# Shaping a nanobody interface against a PqqD family protein

Target, a PqqD family protein from Alteromonadaceae: MPNKPNAVKLAESALVQKVSEEMVILDVNNGQYYTLNEVAADMVELVRLGSSTDEIVNAICSQYDAKESEVEADLHALLATLLDKQLVYSVD

Starting nanobody (VHH): QVQLQESGGGLVQAGGSLRLSCAASGNDVSDSIMGWYRQAPGKEREFVASILNSGAIFYADSVKGRFTISRDNAKNTVYLQMNSLKPEDTAVYYCAVFPRGDIYGDDDDDYWGQGTQVTVSS

Folding the sequences together gives this model.
Amino acid sequence: MPNKPNAVKLAESALVQKVSEEMVILDVNNGQYYTLNEVAADMVELVRLGSSTDEIVNAICSQYDAKESEVEADLHALLATLLDKQLVYSVD
Amino acid sequence: QVQLQESGGGLVQAGGSLRLSCAASGNDVSDSIMGWYRQAPGKEREFVASILNSGAIFYADSVKGRFTISRDNAKNTVYLQMNSLKPEDTAVYYCAVFPRGDIYGDDDDDYWGQGTQVTVSS
């Protein structure tokens, strides 16, 4: 399984809403919800807008003055979790 | 250990309104998501609306603008105001409570009411 898929989309069952600086993702199939911190919320918002993984890394690095390798690792961990929960799917 | 009781269903003409209520009893549900699902004959259960204790609200696209969810945490009760009802809204409506989610959770321990029938005639 690749560490970083080229692009993903939110599953139709995954509803998202930003609350303050955090984000809630609700899986409507089972009622589970997840709270994402500010950085992860920004990453998922970019997924919603159709950004590729490379575009997400660049945007987050610019916004948070963060090292590319750290952002890539954080994005990979987030996407792996979302893929495992079937909250996103790969579209390449 | 949560018991859910729906009320407010019934028969209504298209274009009419109904207000569903669901009272939760048993364990404390103040940190839980409360919501509504529905199931029409021969169809899978579908999401309608949910509301978090923080006030964050989710709606299915099919009901946006017509249905309003709210909750009264003091009464452990969730409400669904259904306006501009259509025959397609005919279903058994289930109240549900979803305990605090764990991103690494291994089960779908949620609580469901017995359902209340909503029938919309043309």

The site on the target combined a stretch of strands and loops, from Leu15 to Leu36, with a helical surface running from Asp74 to Lys85. Numbering is sequential along each chain and follows no antibody scheme. All structures and binding changes here were computed by a model, and none was measured.

Each trial made substitutions in the working design, meaning the best nanobody up to that point. The starting nanobody could not be placed on the target with confidence.

## CDR1 and CDR3 at the target's strands

The first trial changed isoleucine 33 to leucine and glycine 101 to valine, and the variant was predicted to outperform the starting nanobody. A defined pose emerged, with Leu33 of CDR1 against the target's Leu26 and Tyr33, and Val101 of CDR3 against its Tyr34. Valine favors an extended backbone and may have suited this strand, though neither substitution was tested alone. The variant became the working design.

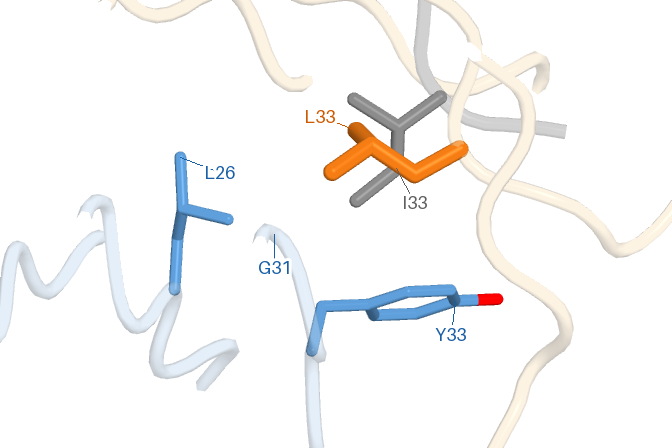
Isoleucine 33 to leucine, with the old side chain in gray, the new one in orange, and target Leu26, Gly31 and Tyr33 in blue. Each close-up shows one of several predicted models, with close polar atoms joined by dashes; a bond that most other predictions lack is treated as absent in the text.

With leucine 33 returned to isoleucine and arginine 100 changed to methionine, the modelled interaction benefited. Binder Ile33 kept target Tyr33 but lost Leu26. Where binder Arg100 had rested only on target Tyr33, methionine also reached Val24 and Thr35, plausibly a better fit for an uncharged patch. The binder's Ser50 and Phe58 gained contacts with that tyrosine too. Both substitutions were carried forward.

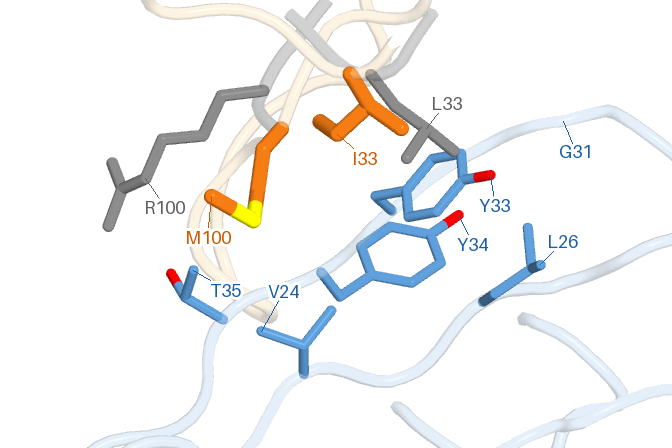
Arginine 100 to methionine and leucine 33 to isoleucine, near target Val24, Leu26, Tyr33 and Thr35.

## CDR3 and its aspartate run

Changing tyrosine 104 to serine and aspartate 108 to glutamine cost the interaction predicted strength. Binder Tyr104 had lain against target Leu78 and Thr81 and hydrogen-bonded to the Leu78 backbone, whereas serine held no lasting contact. Binder position 108 only grazed target Gln32 either way, so the missing ring seemed the likelier cause.

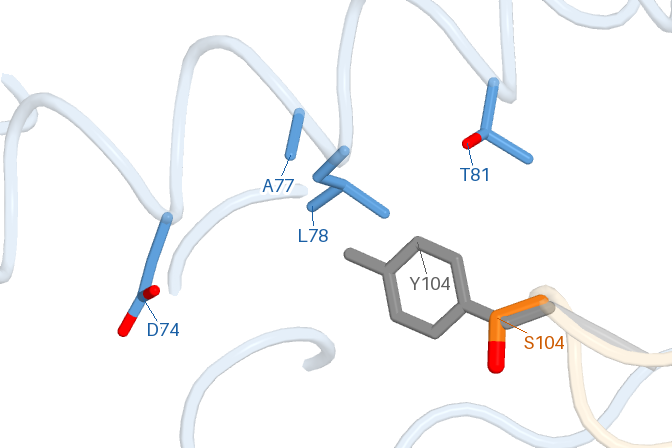
Tyrosine 104 to serine, beside target Asp74, Ala77, Leu78 and Thr81.

Next to the working design, the aspartate 110 to alanine variant was predicted to bind far better. Binder Asp110 had only brushed target Asn30, and alanine made no stable contact, so the local contacts did not explain the gain. Elsewhere, binder Asp107 settled against target Tyr34. Removing one charge from a run of aspartates may have let CDR3 sit more comfortably. Ala110 was kept.

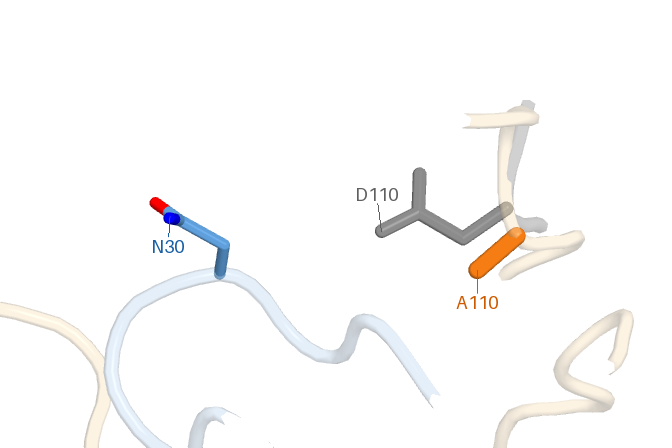
Aspartate 110 to alanine, with target Asn30.

A variant with phenylalanine 98 to asparagine and valine 101 to glycine was expected to come out far behind the working design. Binder Asn98 still touched target Tyr33 but exchanged packing on Gly31 for a hydrogen bond to its backbone. Binder Gly101 retained the main-chain hydrogen bonds with target Tyr33 and Thr35, yet had no side chain to cover Tyr34. The framework's Tyr37 also lost its bond to target Val28. Hydrogen bonds apparently could not replace the nonpolar contact.

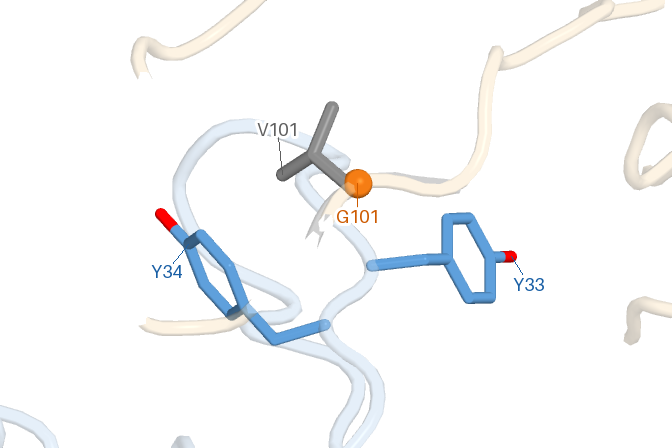
Valine 101 to glycine, beside target Tyr33 and Tyr34.

## CDR2 and the acidic residues of CDR3

Carrying isoleucine 57 to threonine and aspartate 108 to glutamate, the binder matched the working design in predicted binding. Before and after, binder positions 57 and 108 used their backbones to hydrogen-bond to target Gln17 and Gln32, respectively, which probably explained the tolerance. Neither substitution was adopted.

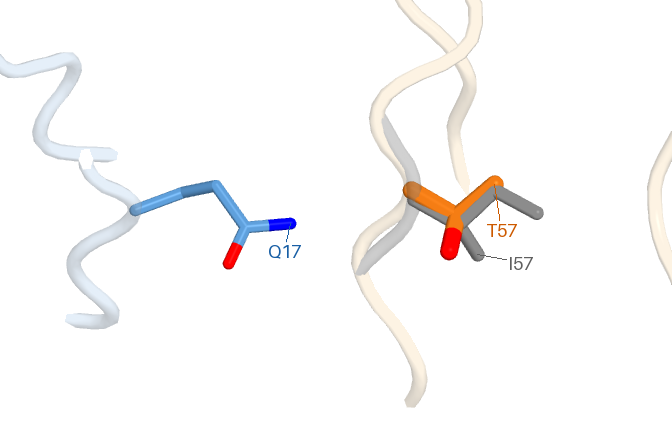
Isoleucine 57 to threonine, with target Gln17.

The next trial assessed aspartate 107 to isoleucine with aspartate 108 to asparagine, and the model had it greatly underperforming the working design. Binder Asp107 had packed against target Gln32 and Tyr34, hydrogen-bonded to Tyr34 and formed a salt bridge with Lys85. Isoleucine preserved only the Gln32 packing. Since binder Asn108 kept its backbone bond, the lost carboxylate at 107 was the stronger suspect.

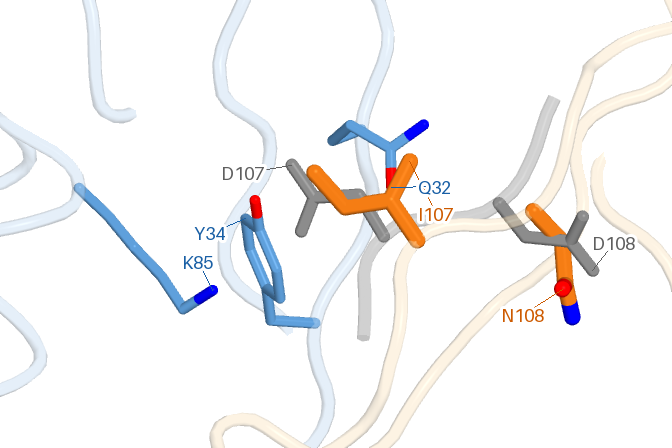
Aspartate 107 to isoleucine and aspartate 108 to asparagine, near target Gln32, Tyr34 and Lys85.

The computed interaction suffered badly with aspartate 102 to isoleucine and aspartate 107 to glycine, and no reliable pose remained. Binder Asp102 had only skimmed target Tyr34 and Thr35, while glycine at 107 removed the group that had engaged target Tyr34 and Lys85. This fitted a need for Asp107, although Ile102 could have contributed.

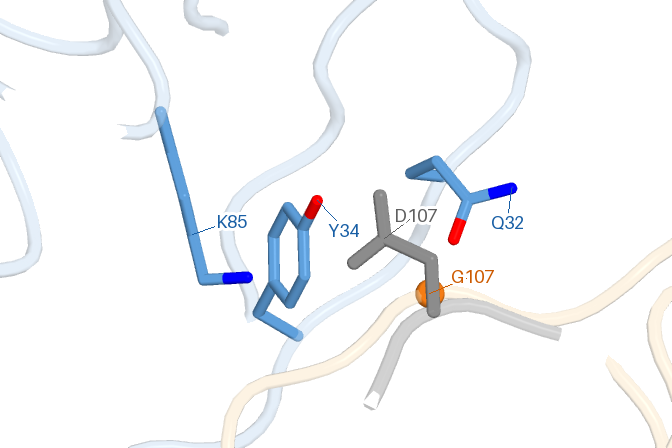
Aspartate 107 to glycine, laid onto the earlier design's pose, with target Gln32, Tyr34 and Lys85.

With phenylalanine 58 to methionine and aspartate 108 to glutamate, the modelled interaction lost strength against the working design. Binder Phe58 had covered target Leu15, Val16, Gln17, Val24, Leu26 and Tyr33, but methionine reached only Gln17 and Leu26. Binder Ile57 also lost its backbone bond, while Glu108 kept its own. A thin, flexible chain seemed to fill this broad patch less well than a ring.

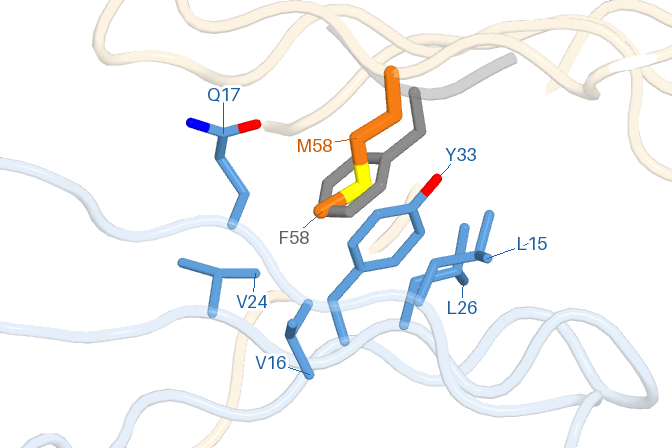
Phenylalanine 58 to methionine, among target Leu15, Val16, Gln17, Val24, Leu26 and Tyr33.

With aspartate 108 to glutamate alone, the nanobody was predicted to bind about as well as the working design. The backbone bond to target Gln32 persisted despite the longer side chain. That pointed to Met58 as the source of the preceding loss, and Asp108 stayed.

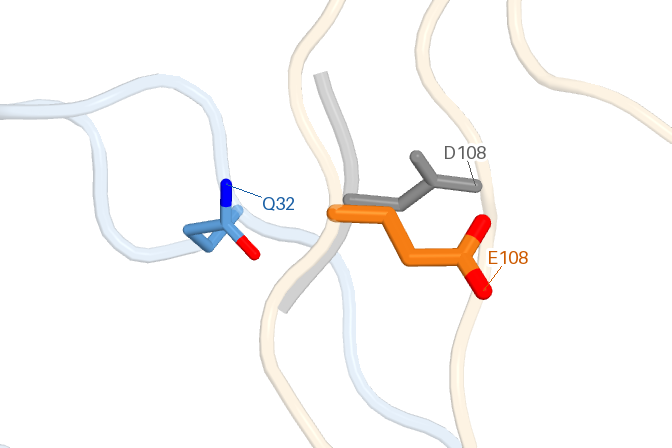
Aspartate 108 to glutamate, with target Gln32.

## The CDR2 and CDR3 faces across strands and helix

Phenylalanine 98 to tyrosine together with tyrosine 104 to valine was expected to finish far behind the working design. Binder Phe98 had rested on target Gly31 and Tyr33, and binder Tyr104 on target Leu78 and Thr81. The variant could not be docked with confidence, so the contacts could not show whether the added hydroxyl or the removed ring mattered more.

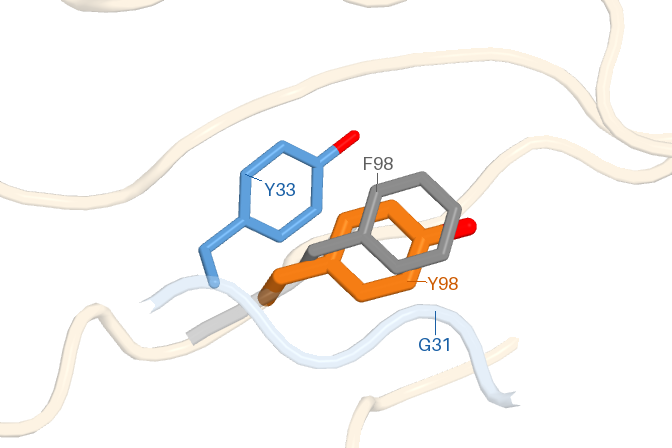
Phenylalanine 98 to tyrosine, beside target Gly31 and Tyr33.

The binder carrying only isoleucine 57 to threonine roughly matched the working design in computed binding. Its backbone still bonded to target Gln17, suggesting that either a polar or a nonpolar branched side chain could support that contact. Ile57 was retained.

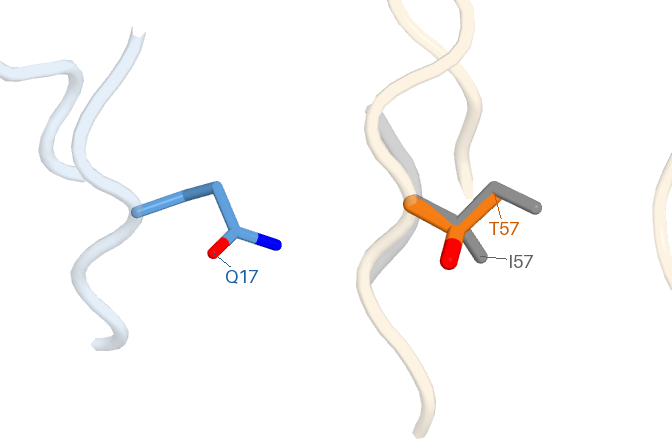
Isoleucine 57 to threonine, next to target Gln17.

Methionine 100 to asparagine was assessed next and was predicted to underperform the working design. Asparagine stayed against target Tyr33 and hydrogen-bonded to both the backbone and side chain of Thr35, but gave up methionine's packing on Val24 and Thr35. An amide must shed water to enter an interface, and the new bonds probably did not repay both that cost and the lost packing.

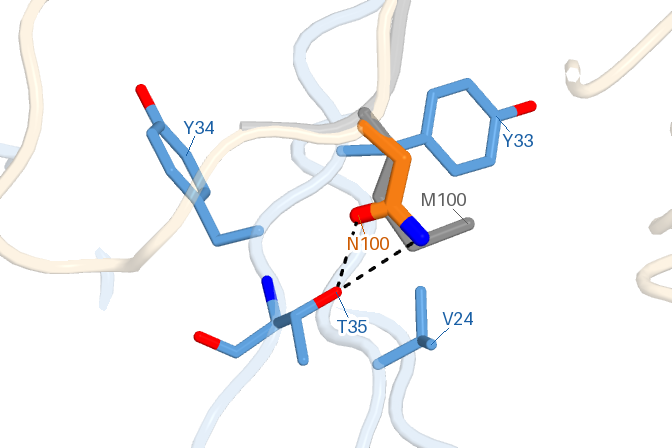
Methionine 100 to asparagine, near target Val24, Tyr33, Tyr34 and Thr35.

The predicted interaction suffered heavily from tyrosine 59 to phenylalanine plus glycine 105 to methionine. Binder Tyr59 had made only glancing contact with target Leu15, as had binder Gly105 with target Lys85, yet the variant had no dependable pose. Those contacts did not explain the loss. Glycine may have allowed a loop shape that methionine could not adopt.

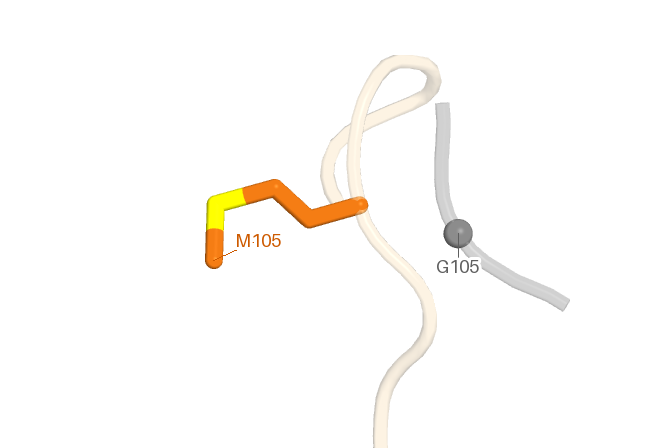
Glycine 105 to methionine, with no target residue near enough to be drawn.

Tyrosine 104 to phenylalanine was expected to come out level with the working design. The ring still lay on target Leu78 and Thr81 and now reached Ala77, while binder Ile103 gained contact with target Leu78. The hydroxyl therefore seemed dispensable, but the added contacts brought no clear benefit, and Tyr104 stayed.

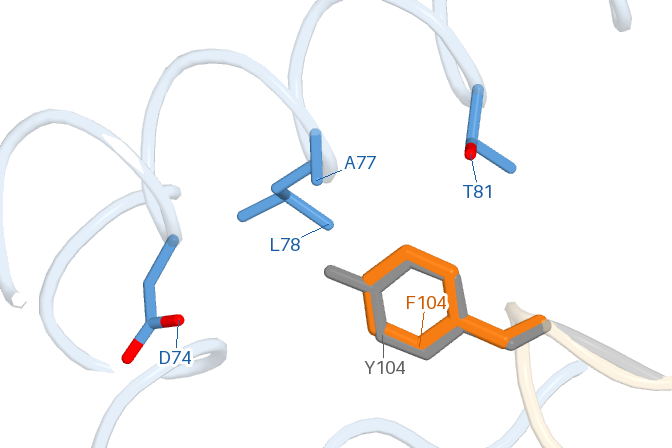
Tyrosine 104 to phenylalanine, beside target Asp74, Ala77, Leu78 and Thr81.

The isoleucine 103 to glutamine variant lost a great deal of predicted binding strength. Binder Ile103 had nestled among target Tyr34, Leu36, Leu82 and Lys85, bridging strand and helix, while its backbone paired with Thr35. With glutamine, the model found no convincing placement. A polar amide was probably a poor occupant of this largely hydrophobic junction.

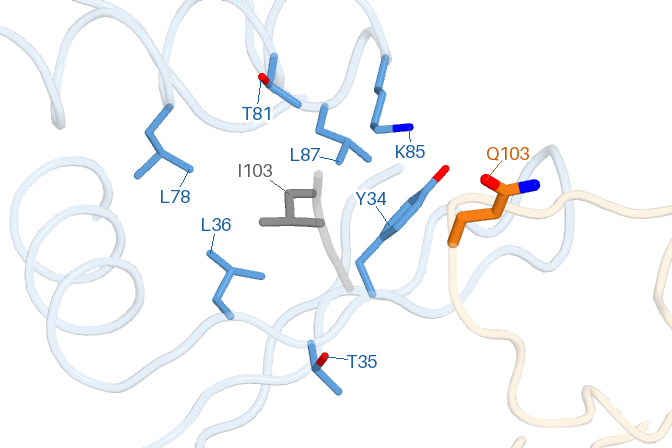
Isoleucine 103 to glutamine, laid onto the earlier design's pose, with target Tyr34, Thr35, Leu36, Leu78 and Lys85.

Compared with the working design, the leucine 52 to tyrosine variant bound far worse in the model. Binder Leu52 had lightly touched target Val19 and Val24, and tyrosine grazed only Val24, while binder Met100 gained contact with target Tyr34. These small shifts did not account for so large a drop, though the bulkier ring may have been hard to accommodate.

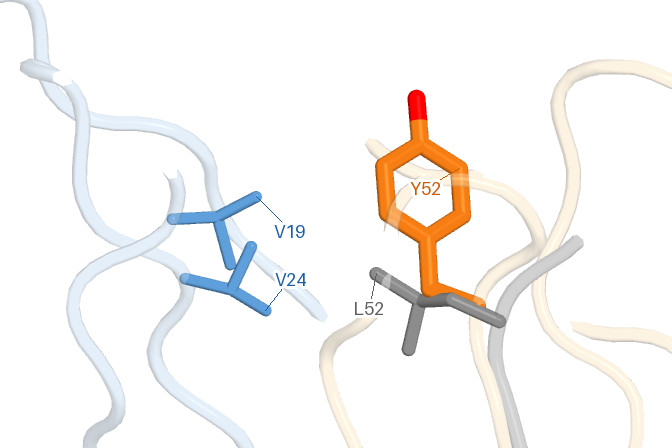
Leucine 52 to tyrosine, near target Val19 and Val24.

Carrying methionine 100 to arginine and valine 101 to arginine, the binder fell far short of the working design in predicted binding. Binder Arg100 formed a salt bridge with target Glu22 but left Val24 and Tyr33. Binder Arg101 stayed on target Tyr34 and bonded to Gln32, but lost the backbone pairing with Tyr33. The framework's Tyr37 and Phe47 also lost contacts with target Val28 and Leu15, respectively. The new polar contacts seemed to come at the expense of the wider fit.

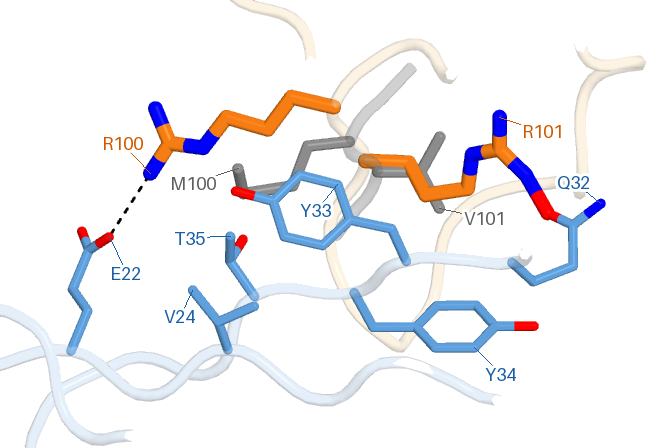
Methionine 100 to arginine and valine 101 to arginine, with target Glu22, Val24, Gln32, Tyr33, Tyr34 and Thr35.

A trial of phenylalanine 98 to tryptophan with tyrosine 104 to arginine gave a binder predicted to underperform by a wide margin. Tryptophan kept the packing on target Gly31 and Tyr33 and added a bond to the Gly31 backbone. Arginine traded target Leu78 and Thr81 for a salt bridge with Asp74. Meanwhile, binder Met100 lost its packing on target Tyr33, and binder Val101 and Asp107 lost theirs on target Tyr34. Either substitution could have displaced the loop.

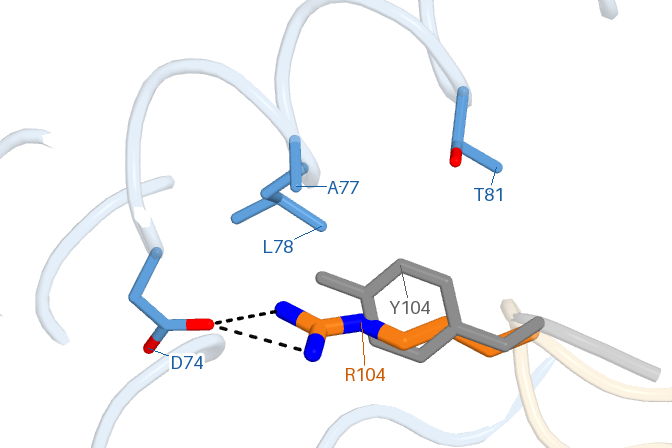
Tyrosine 104 to arginine, beside target Asp74, Ala77, Leu78 and Thr81.

## The whole interface

The best design came from the fourth trial and was predicted to bind far better than the start, in a confidently modelled pose. Its net substitutions were arginine 100 to methionine, glycine 101 to valine and aspartate 110 to alanine.

Final sequence: QVQLQESGGGLVQAGGSLRLSCAASGNDVSDSIMGWYRQAPGKEREFVASILNSGAIFYADSVKGRFTISRDNAKNTVYLQMNSLKPEDTAVYYCAVFPMVDIYGDDDDAYWGQGTQVTVSS

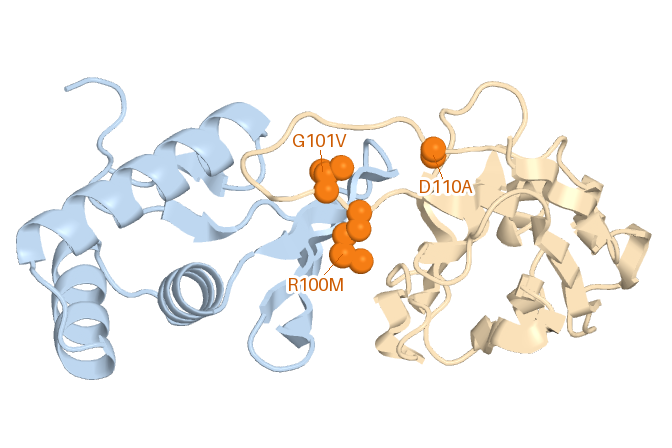
The final complex, with the target in pale blue, the binder in pale orange and side chains that differ from the start as orange spheres.

The predictions favored a CDR3 that paired its backbone with the target's Tyr33 to Thr35 strand and covered the surroundings with nonpolar side chains. On the binder, that meant Met100, Val101 and Ile103, with the clearest evidence at 100 and 103, where polar replacements were tested alone. They also favored aromatic rings at binder positions 58, over the strands, and 104, on the helix, where tyrosine and phenylalanine served alike. Paired substitutions suggested keeping the binder's Phe98 and Gly105, along with a carboxylate at 107 facing target Tyr34 and Lys85.

Alanine was preferred to aspartate at binder position 110, while 57 and 108, which bonded through their backbones, tolerated modest changes. The predictions argued against tyrosine at 52, arginines at 100 and 101 together, and giving up hydrophobic packing to gain a hydrogen bond or salt bridge.